Interviewer: A phenylalanine stands out on a helical stretch of our target, an ABM domain-containing protein from Actinomycetota.

The target reads: MLVVTRFVVEDPAGFPERAHAALGALAACPGYLRGSLGRAYDDPAHWTILTEWASVGAYRRALSNFDVKMHATPLLAQSLDEPSAFEELAVVAPGGELTVTASDRA

The starting minibinder, 67 residues long, reads: QKYPISYRKFEIFFGDDEDDDEEKMKRDYEIFIEHFGELFGDSIKNYEDFKNFVKEMREEVKEYRRQ

Here is the predicted structure of the unmutated complex.
């Protein structure tokens, strides 16, 4: 499960600290795999938080966690109003084989 | 749109959990007001308004998902 949230941040003061707290709370949840805070190279007002989860269920359970509601979901809910949660349909590691998964929505 | 938040953003904050636990709802209210209180202004003045908002949005999400 991939979760990609994008933000337009006109005044970045305090935003990295909020993002660090959000990632910290999410990272403590069962089924969290990895995550990162990114900033667009060609537009410094655009930021992203990317997280990866073992399953849709793991991600949804994390959204109900108290620390996540304190530190993460308020920030994530202020992201751009667009789809953010994606099935992983194809993955490949460096030098590895492609793994393909059929969509549950197909 | 009746409220200044989309159903997508509602689902991020509240999830799919329809847990009716009063303690959880009061905690969610306090966090919600801290972060969104000014955005909602007069639309949500107290905890009872908040409960009605959540109920209405969950019904709207169900209607949206049926399309």
């Amino acid at each position: 499960m991939l979760v990609v949230t994008r933000f337009v941040v006109e005044d970045p003061a305090g935003f990295p600290e909020r993002a660090h707290a959000a990632l910290g709370a999410l990272a403590a949840c069962p089924g969290y795999l990895r995550g990162s805070l990114g900033r667009a190279y060609d537009d410094p007002a655009h930021w992203t938080i990317l997280t990866e989860w073992a399953s849709v269920g793991a991600y949804r359970r994390a959204l109900s966690n108290f620390d996540v509601k304190m530190h993460a979901t308020p920030l994530l809910a202020q992201s751009l109003d667009e789809p953010s949660a994606f099935e992983e349909l194809a993955v490949v590691a460096p030098g590895g084989e492609l793994t393909v998964t059929a969509s549950d929505r197909a | 749109q009746k409220y200044p938040i989309s159903y997508r953003k509602f689902e991020i904050f509240f999830g799919d959990d329809e847990d009716d636990d009063e303690e959880k709802m009061k905690r969610d209210y306090e966090i919600f007001i801290e972060h969104f209180g000014e955005l909602f202004g007069d639309s949500i003045k107290n905890y009872e308004d908040f409960k009605n908002f959540v109920k209405e949005m969950r019904e709207e999400v169900k209607e949206y998902r049926r399309q």

How are its mutations judged?

Designer: Each round is compared with the working design, the best so far. Every structure and every effect on binding comes from computation, not experiment.

Interviewer: What does D to N at position 42, in a binder loop, do?

Designer: The starting design has no reliable placement on the target, so D42 has no assignable partner. Predicted binding is about the same, and we keep D42. The asparagine finds no lasting contact.

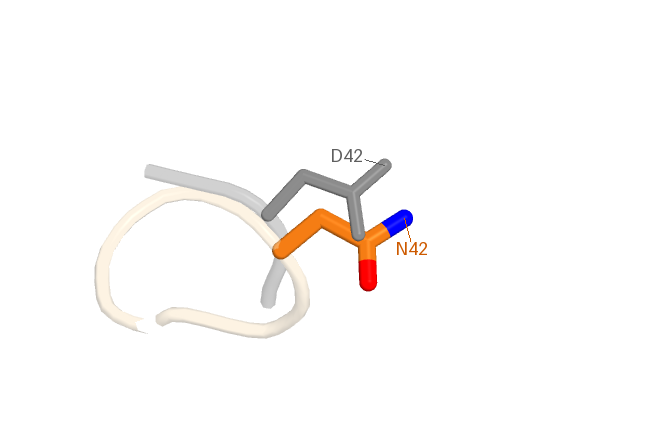
D to N at position 42, old side chain gray and new orange; target residues, otherwise blue, are too distant to draw. Each close-up shows one of several predicted models, with close polar atoms joined by dashes; the text follows the consensus of the predictions, so the two can differ.

Interviewer: And E to D at position 38, in helix 2?

Designer: E38's contacts are equally unknown. The prediction hardly moves, and the shorter acid, which leaves the placement unresolved, is dropped.

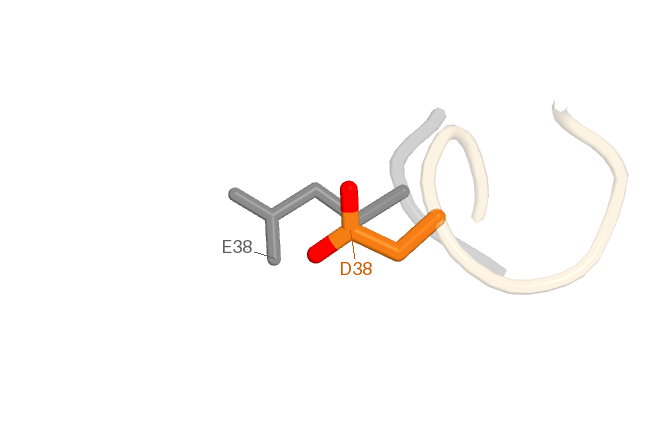
E to D at position 38, with no target residue nearby.

Interviewer: What about S to V at position 43?

Designer: This loop serine has no established partner either. The predicted effect is neutral, so serine stays. Valine makes no consistent contact.

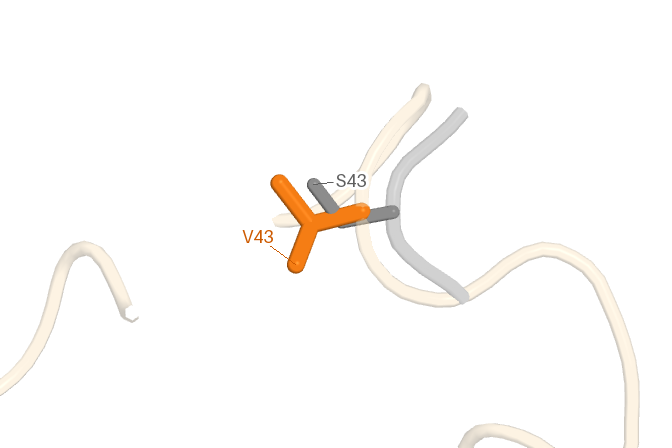
S to V at position 43, with no target residue nearby.

Interviewer: Suppose we combine I to A at position 12, R to V at 27 and H to F at 35.

Designer: These sites in helices 1 and 2 have no defined contacts yet. The result is a poorer predicted binder, which we discard. Its placement remains uncertain, so contacts cannot explain why.

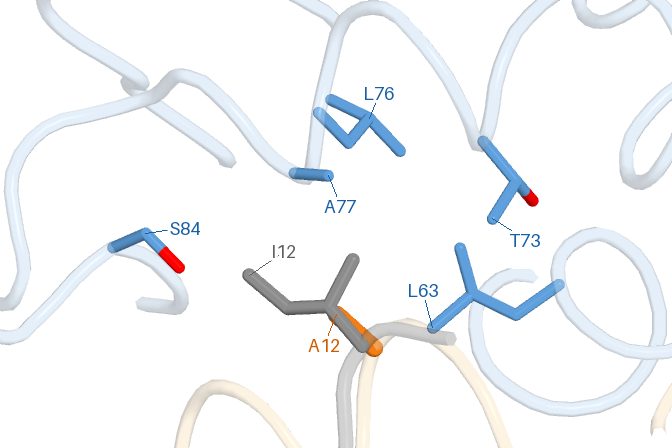
I to A at position 12, near target L63, T73 and L76.

Interviewer: F to Y at position 13, with I to D at 31?

Designer: They lie in the same two helices, partners unknown. The pair is predicted to destabilize the complex and is rejected. Losing hydrophobic surface may hurt, though no dependable structure supports that.

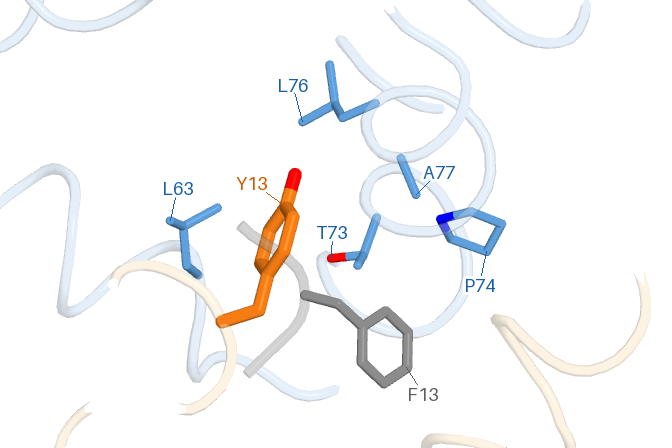
F to Y at position 13, near target T73, P74 and A77.

Interviewer: H to I at position 35, with Y to R at 64, in helix 3?

Designer: Neither old residue has a defined contact. This is a far better predicted binder and becomes the working design. It now docks clearly, with I35 against target T73 and P74, and R64 grazing target R105. Isoleucine plausibly suits the threonine methyl and proline ring, but the mutations come together, so neither earns sole credit.

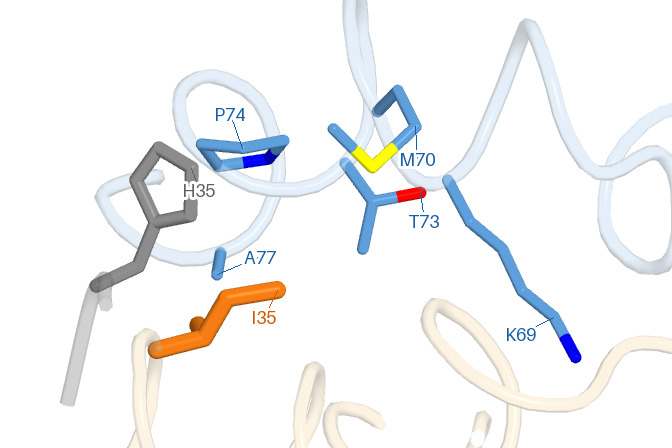
H to I at position 35, near target M70, T73 and P74.

Interviewer: How does F to Y at position 36 fare?

Designer: F36, in helix 2, rests on target A77. The mutation is predicted to stabilize the complex, and we keep it. Tyrosine holds that contact, while binder K9 gains a hydrogen bond to target L76's backbone and some nearby packing disappears. The hydroxyl may help indirectly, by adjusting how the helices sit.

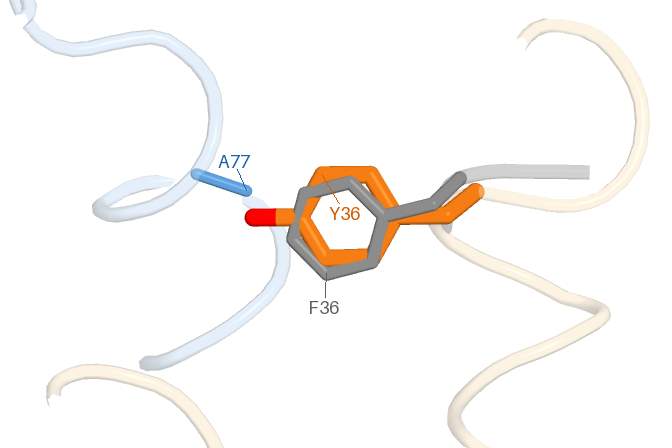
F to Y at position 36, beside target A77.

Interviewer: Take I to M at position 12, D to L at 16 and I to S at 35.

Designer: I12 touches target L76, loop residue D16 shares a backbone hydrogen bond with target R60, and I35 covers target T73 and P74. We get a much poorer predicted binder and discard it. The binder shifts: M12 meets target L63, S35 meets target M70 and P74, L16 disengages, and K9 loses its bonds to the target backbone. Several anchors probably give way together.

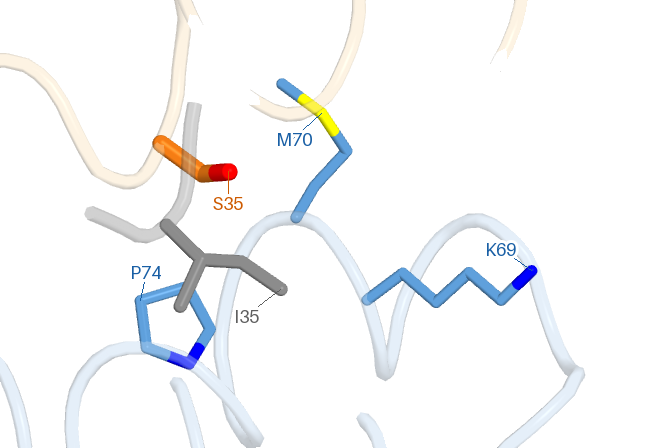
I to S at position 35, near target K69, M70 and P74, with the old binder overlaid on the new pose.

Interviewer: I to L at position 31, with F to M at 40?

Designer: In helix 2, I31 nestles against target F66, K69 and M70, while F40 has no regular partner. Predicted stability is essentially unchanged, so neither is adopted. Leucine fills the same patch. Binder D17 gains a salt bridge to target K69 while K9 loses its bond to target L76, perhaps an even trade.

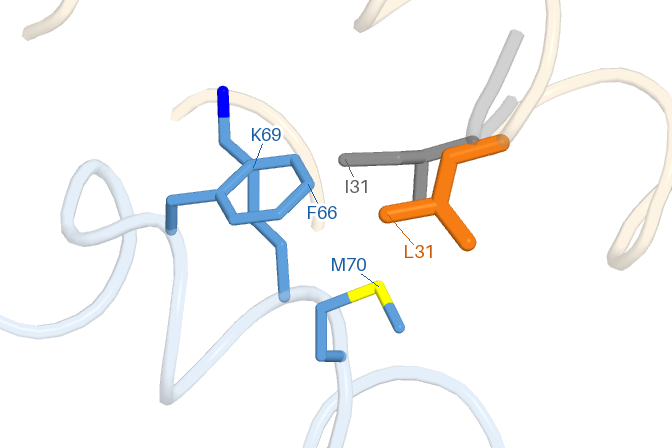
I to L at position 31, beside target F66, K69 and M70.

Interviewer: I to N at position 12, R to W at 27 and Y to I at 36?

Designer: The originals touch target L76, F66 and A77, respectively. The set is predicted to destabilize the complex greatly and is dropped. No clear docking survives, possibly because polar asparagine suits leucine poorly and the other replacements alter the fit.

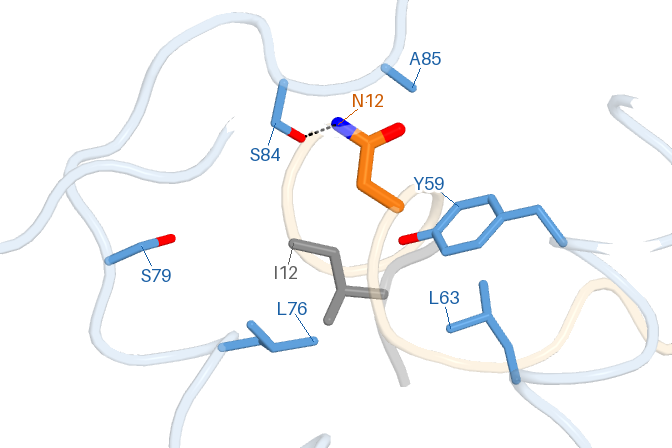
I to N at position 12, near target Y59, L63 and L76.

Interviewer: Consider I to W at position 12, R to D at 65 and Q to W at 67.

Designer: I12 meets target L76. R65 lies against target R60, despite their like charges, and its backbone bonds to target R105, which Q67 brushes. This far poorer predicted binder is rejected. Its placement is uncertain; tryptophan may be too bulky at 12, though nothing isolates that.

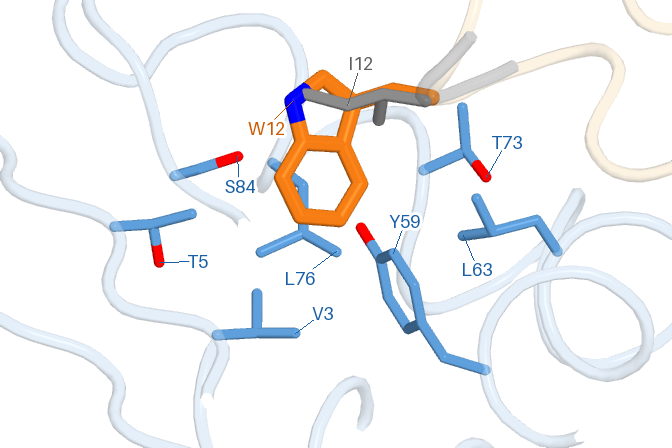
I to W at position 12, near target Y59, L63 and L76.

Interviewer: And I to K at position 12, I to F at 35 and Q to Y at 67?

Designer: The isoleucines cover target L76, T73 and P74, and Q67 skims target R105. A large destabilization is predicted, so all three stay as they were. Defined docking vanishes, perhaps because a charge and a large ring disturb close nonpolar packing.

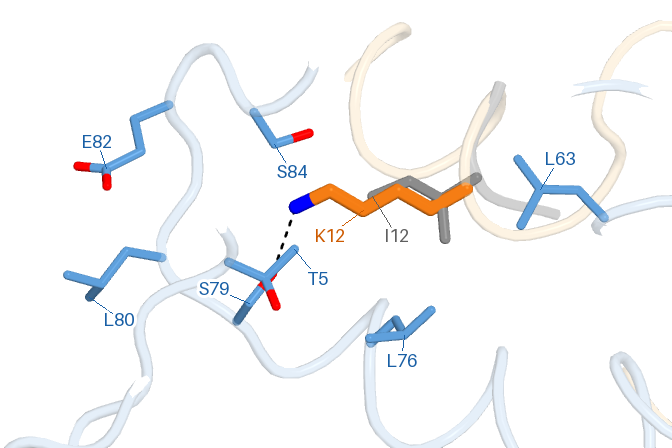
I to K at position 12, near target L63, L76 and E82.

Interviewer: E to P at position 18, M to L at 25 and I to L at 31?

Designer: Only I31 consistently touches the target, at F66, K69 and M70. Together they give a better predicted binder, our new working design. L31 keeps those partners, and the backbones of binder F13 and F14 gain hydrogen bonds to target K69 and S64, although E11's salt bridge to target R60 goes. Proline might stiffen the loop, but its contribution cannot be separated.

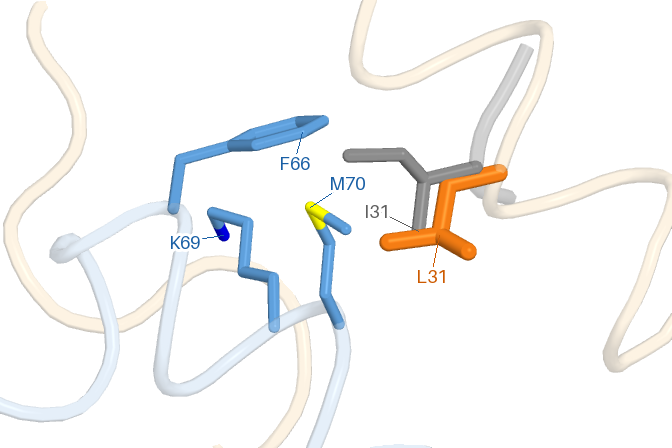
I to L at position 31, against target F66, K69 and M70.

Interviewer: What happens with R to V at position 8 and R to D at 65?

Designer: R8, in helix 1, lies along target E82 and P83; R65 sits near target R60. The pair is predicted to destabilize the complex sharply and is discarded. The binder moves, V8 meets target T5, Y59 and S84, and D65 has no lasting partner. Binder K9 loses hydrogen bonds, suggesting that the move is costly.

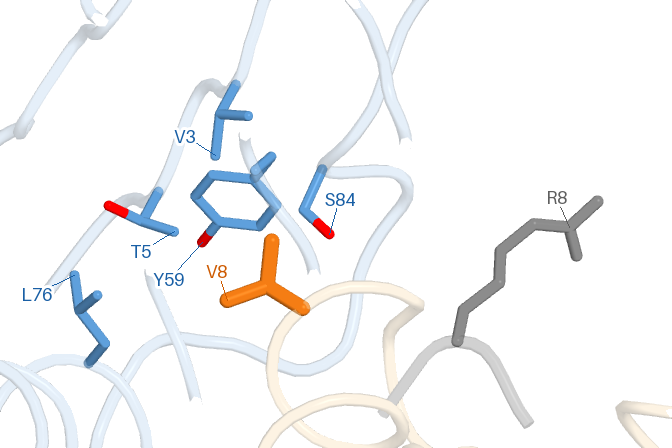
R to V at position 8, near target T5, Y59 and S84, with the old binder overlaid on the new pose.

Interviewer: K to Y at position 24, L to I at 31 and I to Y at 35?

Designer: K24 bonds to target S64's backbone, L31 occupies the target's F66 patch, and I35 spans target T73 and P74. The variant is a much poorer predicted binder and is set aside. Y24 keeps the bond and I31 the patch, but Y35 touches only P74, and Y36 leaves target A77. A ring at 35 may be too large.

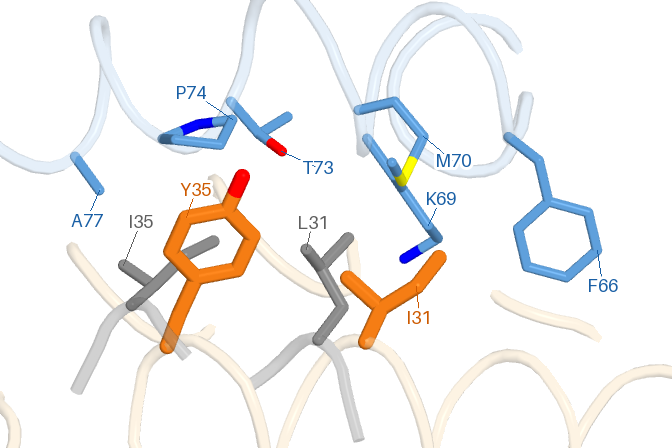
L to I at position 31 and I to Y at 35, near target F66, M70, T73 and P74.

Interviewer: R to K at position 8, K to A at 9 and D to A at 28?

Designer: R8 contacts target E82 and P83, K9 bonds to the backbone of target L76, A77 and S79, and D28 grazes target K69. Predicted stability falls steeply, so we reject them. The binder has no settled position. Alanine cannot replace lysine's hydrogen bonds, a plausible but unisolated cause.

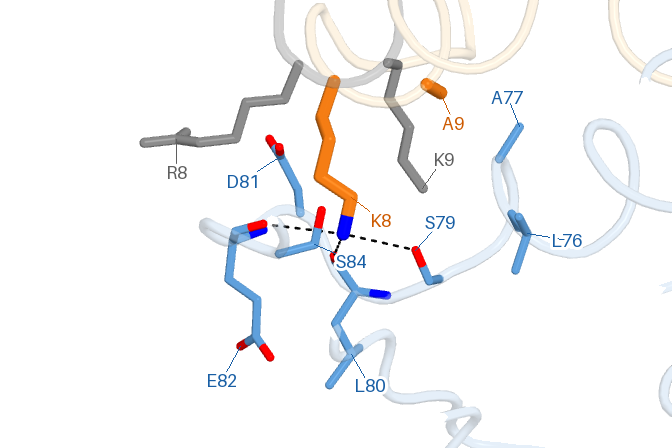
R to K at position 8 and K to A at 9, near target L76, A77, S79 and E82.

Interviewer: L to E at position 39, R to F at 58 and R to Y at 64?

Designer: Only R64 has a steady contact, a bond from its backbone to target R105. The trio makes a poorer predicted binder and is dropped. Y64 merely brushes R105. Binder R8 gains a salt bridge to target D81, apparently too little to offset K9's lost bonds to the target backbone.

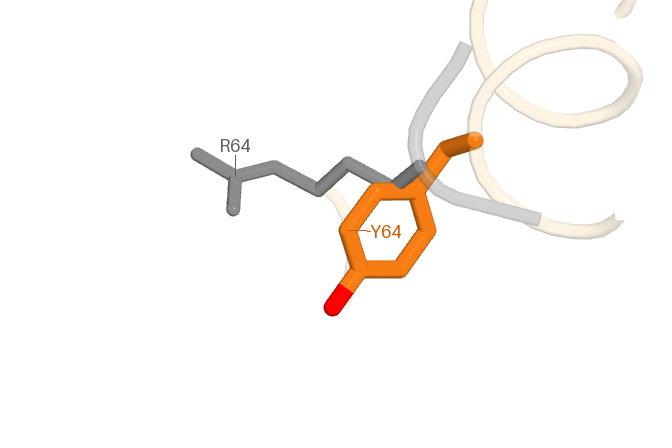
R to Y at position 64, with no target residue close enough to draw.

Interviewer: L to I at position 31, with Y to F at 36?

Designer: L31 sits on the target's F66 patch and Y36 on its A77. These reversals are predicted to destabilize the complex, so neither stays. Both contacts persist, but binder K9 loses its bond to target L76, consistent with tyrosine's earlier benefit on its own.

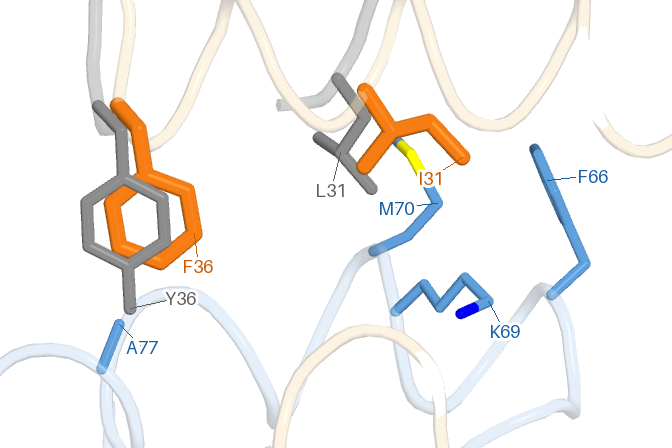
L to I at position 31 and Y to F at 36, near target F66, K69, M70 and A77.

Interviewer: Q to S at position 1, N to E at 52 and R to F at 58?

Designer: None holds on to the target, from the chain's start or from helix 3. Predicted binding stays level, and the working design stands. The replacements also lack partners, and packing gained elsewhere may balance hydrogen bonds lost by binder D16 and D17.

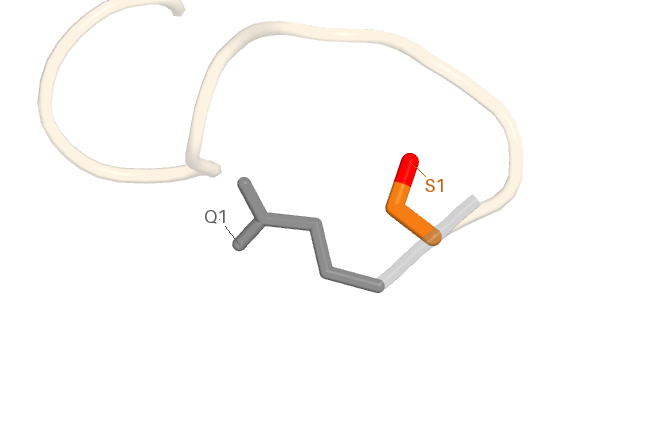
Q to S at position 1, with no target residue nearby.

Interviewer: Where does that leave us?

Designer: The overall best carries P18, L25, L31, I35, Y36 and R64, and is a far better predicted binder than the start.

It reads: QKYPISYRKFEIFFGDDPDDDEEKLKRDYELFIEIYGELFGDSIKNYEDFKNFVKEMREEVKERRRQ

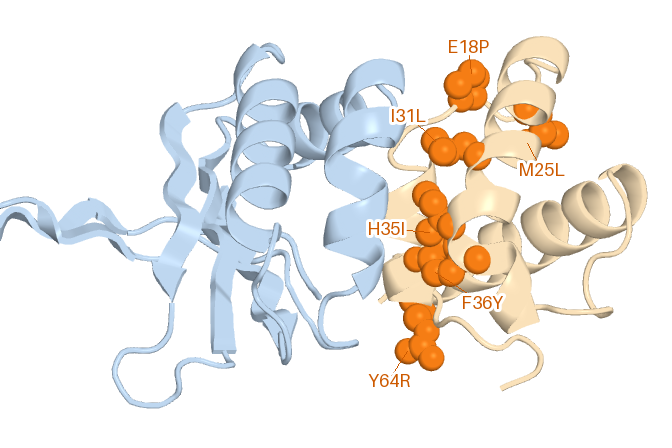
The final complex, target pale blue and binder pale orange, with side chains that differ from the start as orange spheres.

Interviewer: What does this target want from a binder?

Designer: The predictions favor medium-sized aliphatic side chains on its helical face: I12 on target L76, leucine or isoleucine at 31 on target F66, K69 and M70, and I35 on target T73 and P74. Beside target A77, they prefer tyrosine to phenylalanine at 36, the only gain traced to a single mutation.

Around that core, they favor polar anchors: K9 donating hydrogen bonds to the backbone of target L76, A77 and S79, a long R8 along target E82 and P83, and the D16 and D17 loop engaging target R60, S64 and K69.

They disfavor designs with tiny, polar, charged or bulky residues at 12, serine or aromatic rings at 35, or truncated side chains at 8 and 9. Even methionine at 12 appears in a poorer design. All these warnings come from combined mutations, so each remains an inference.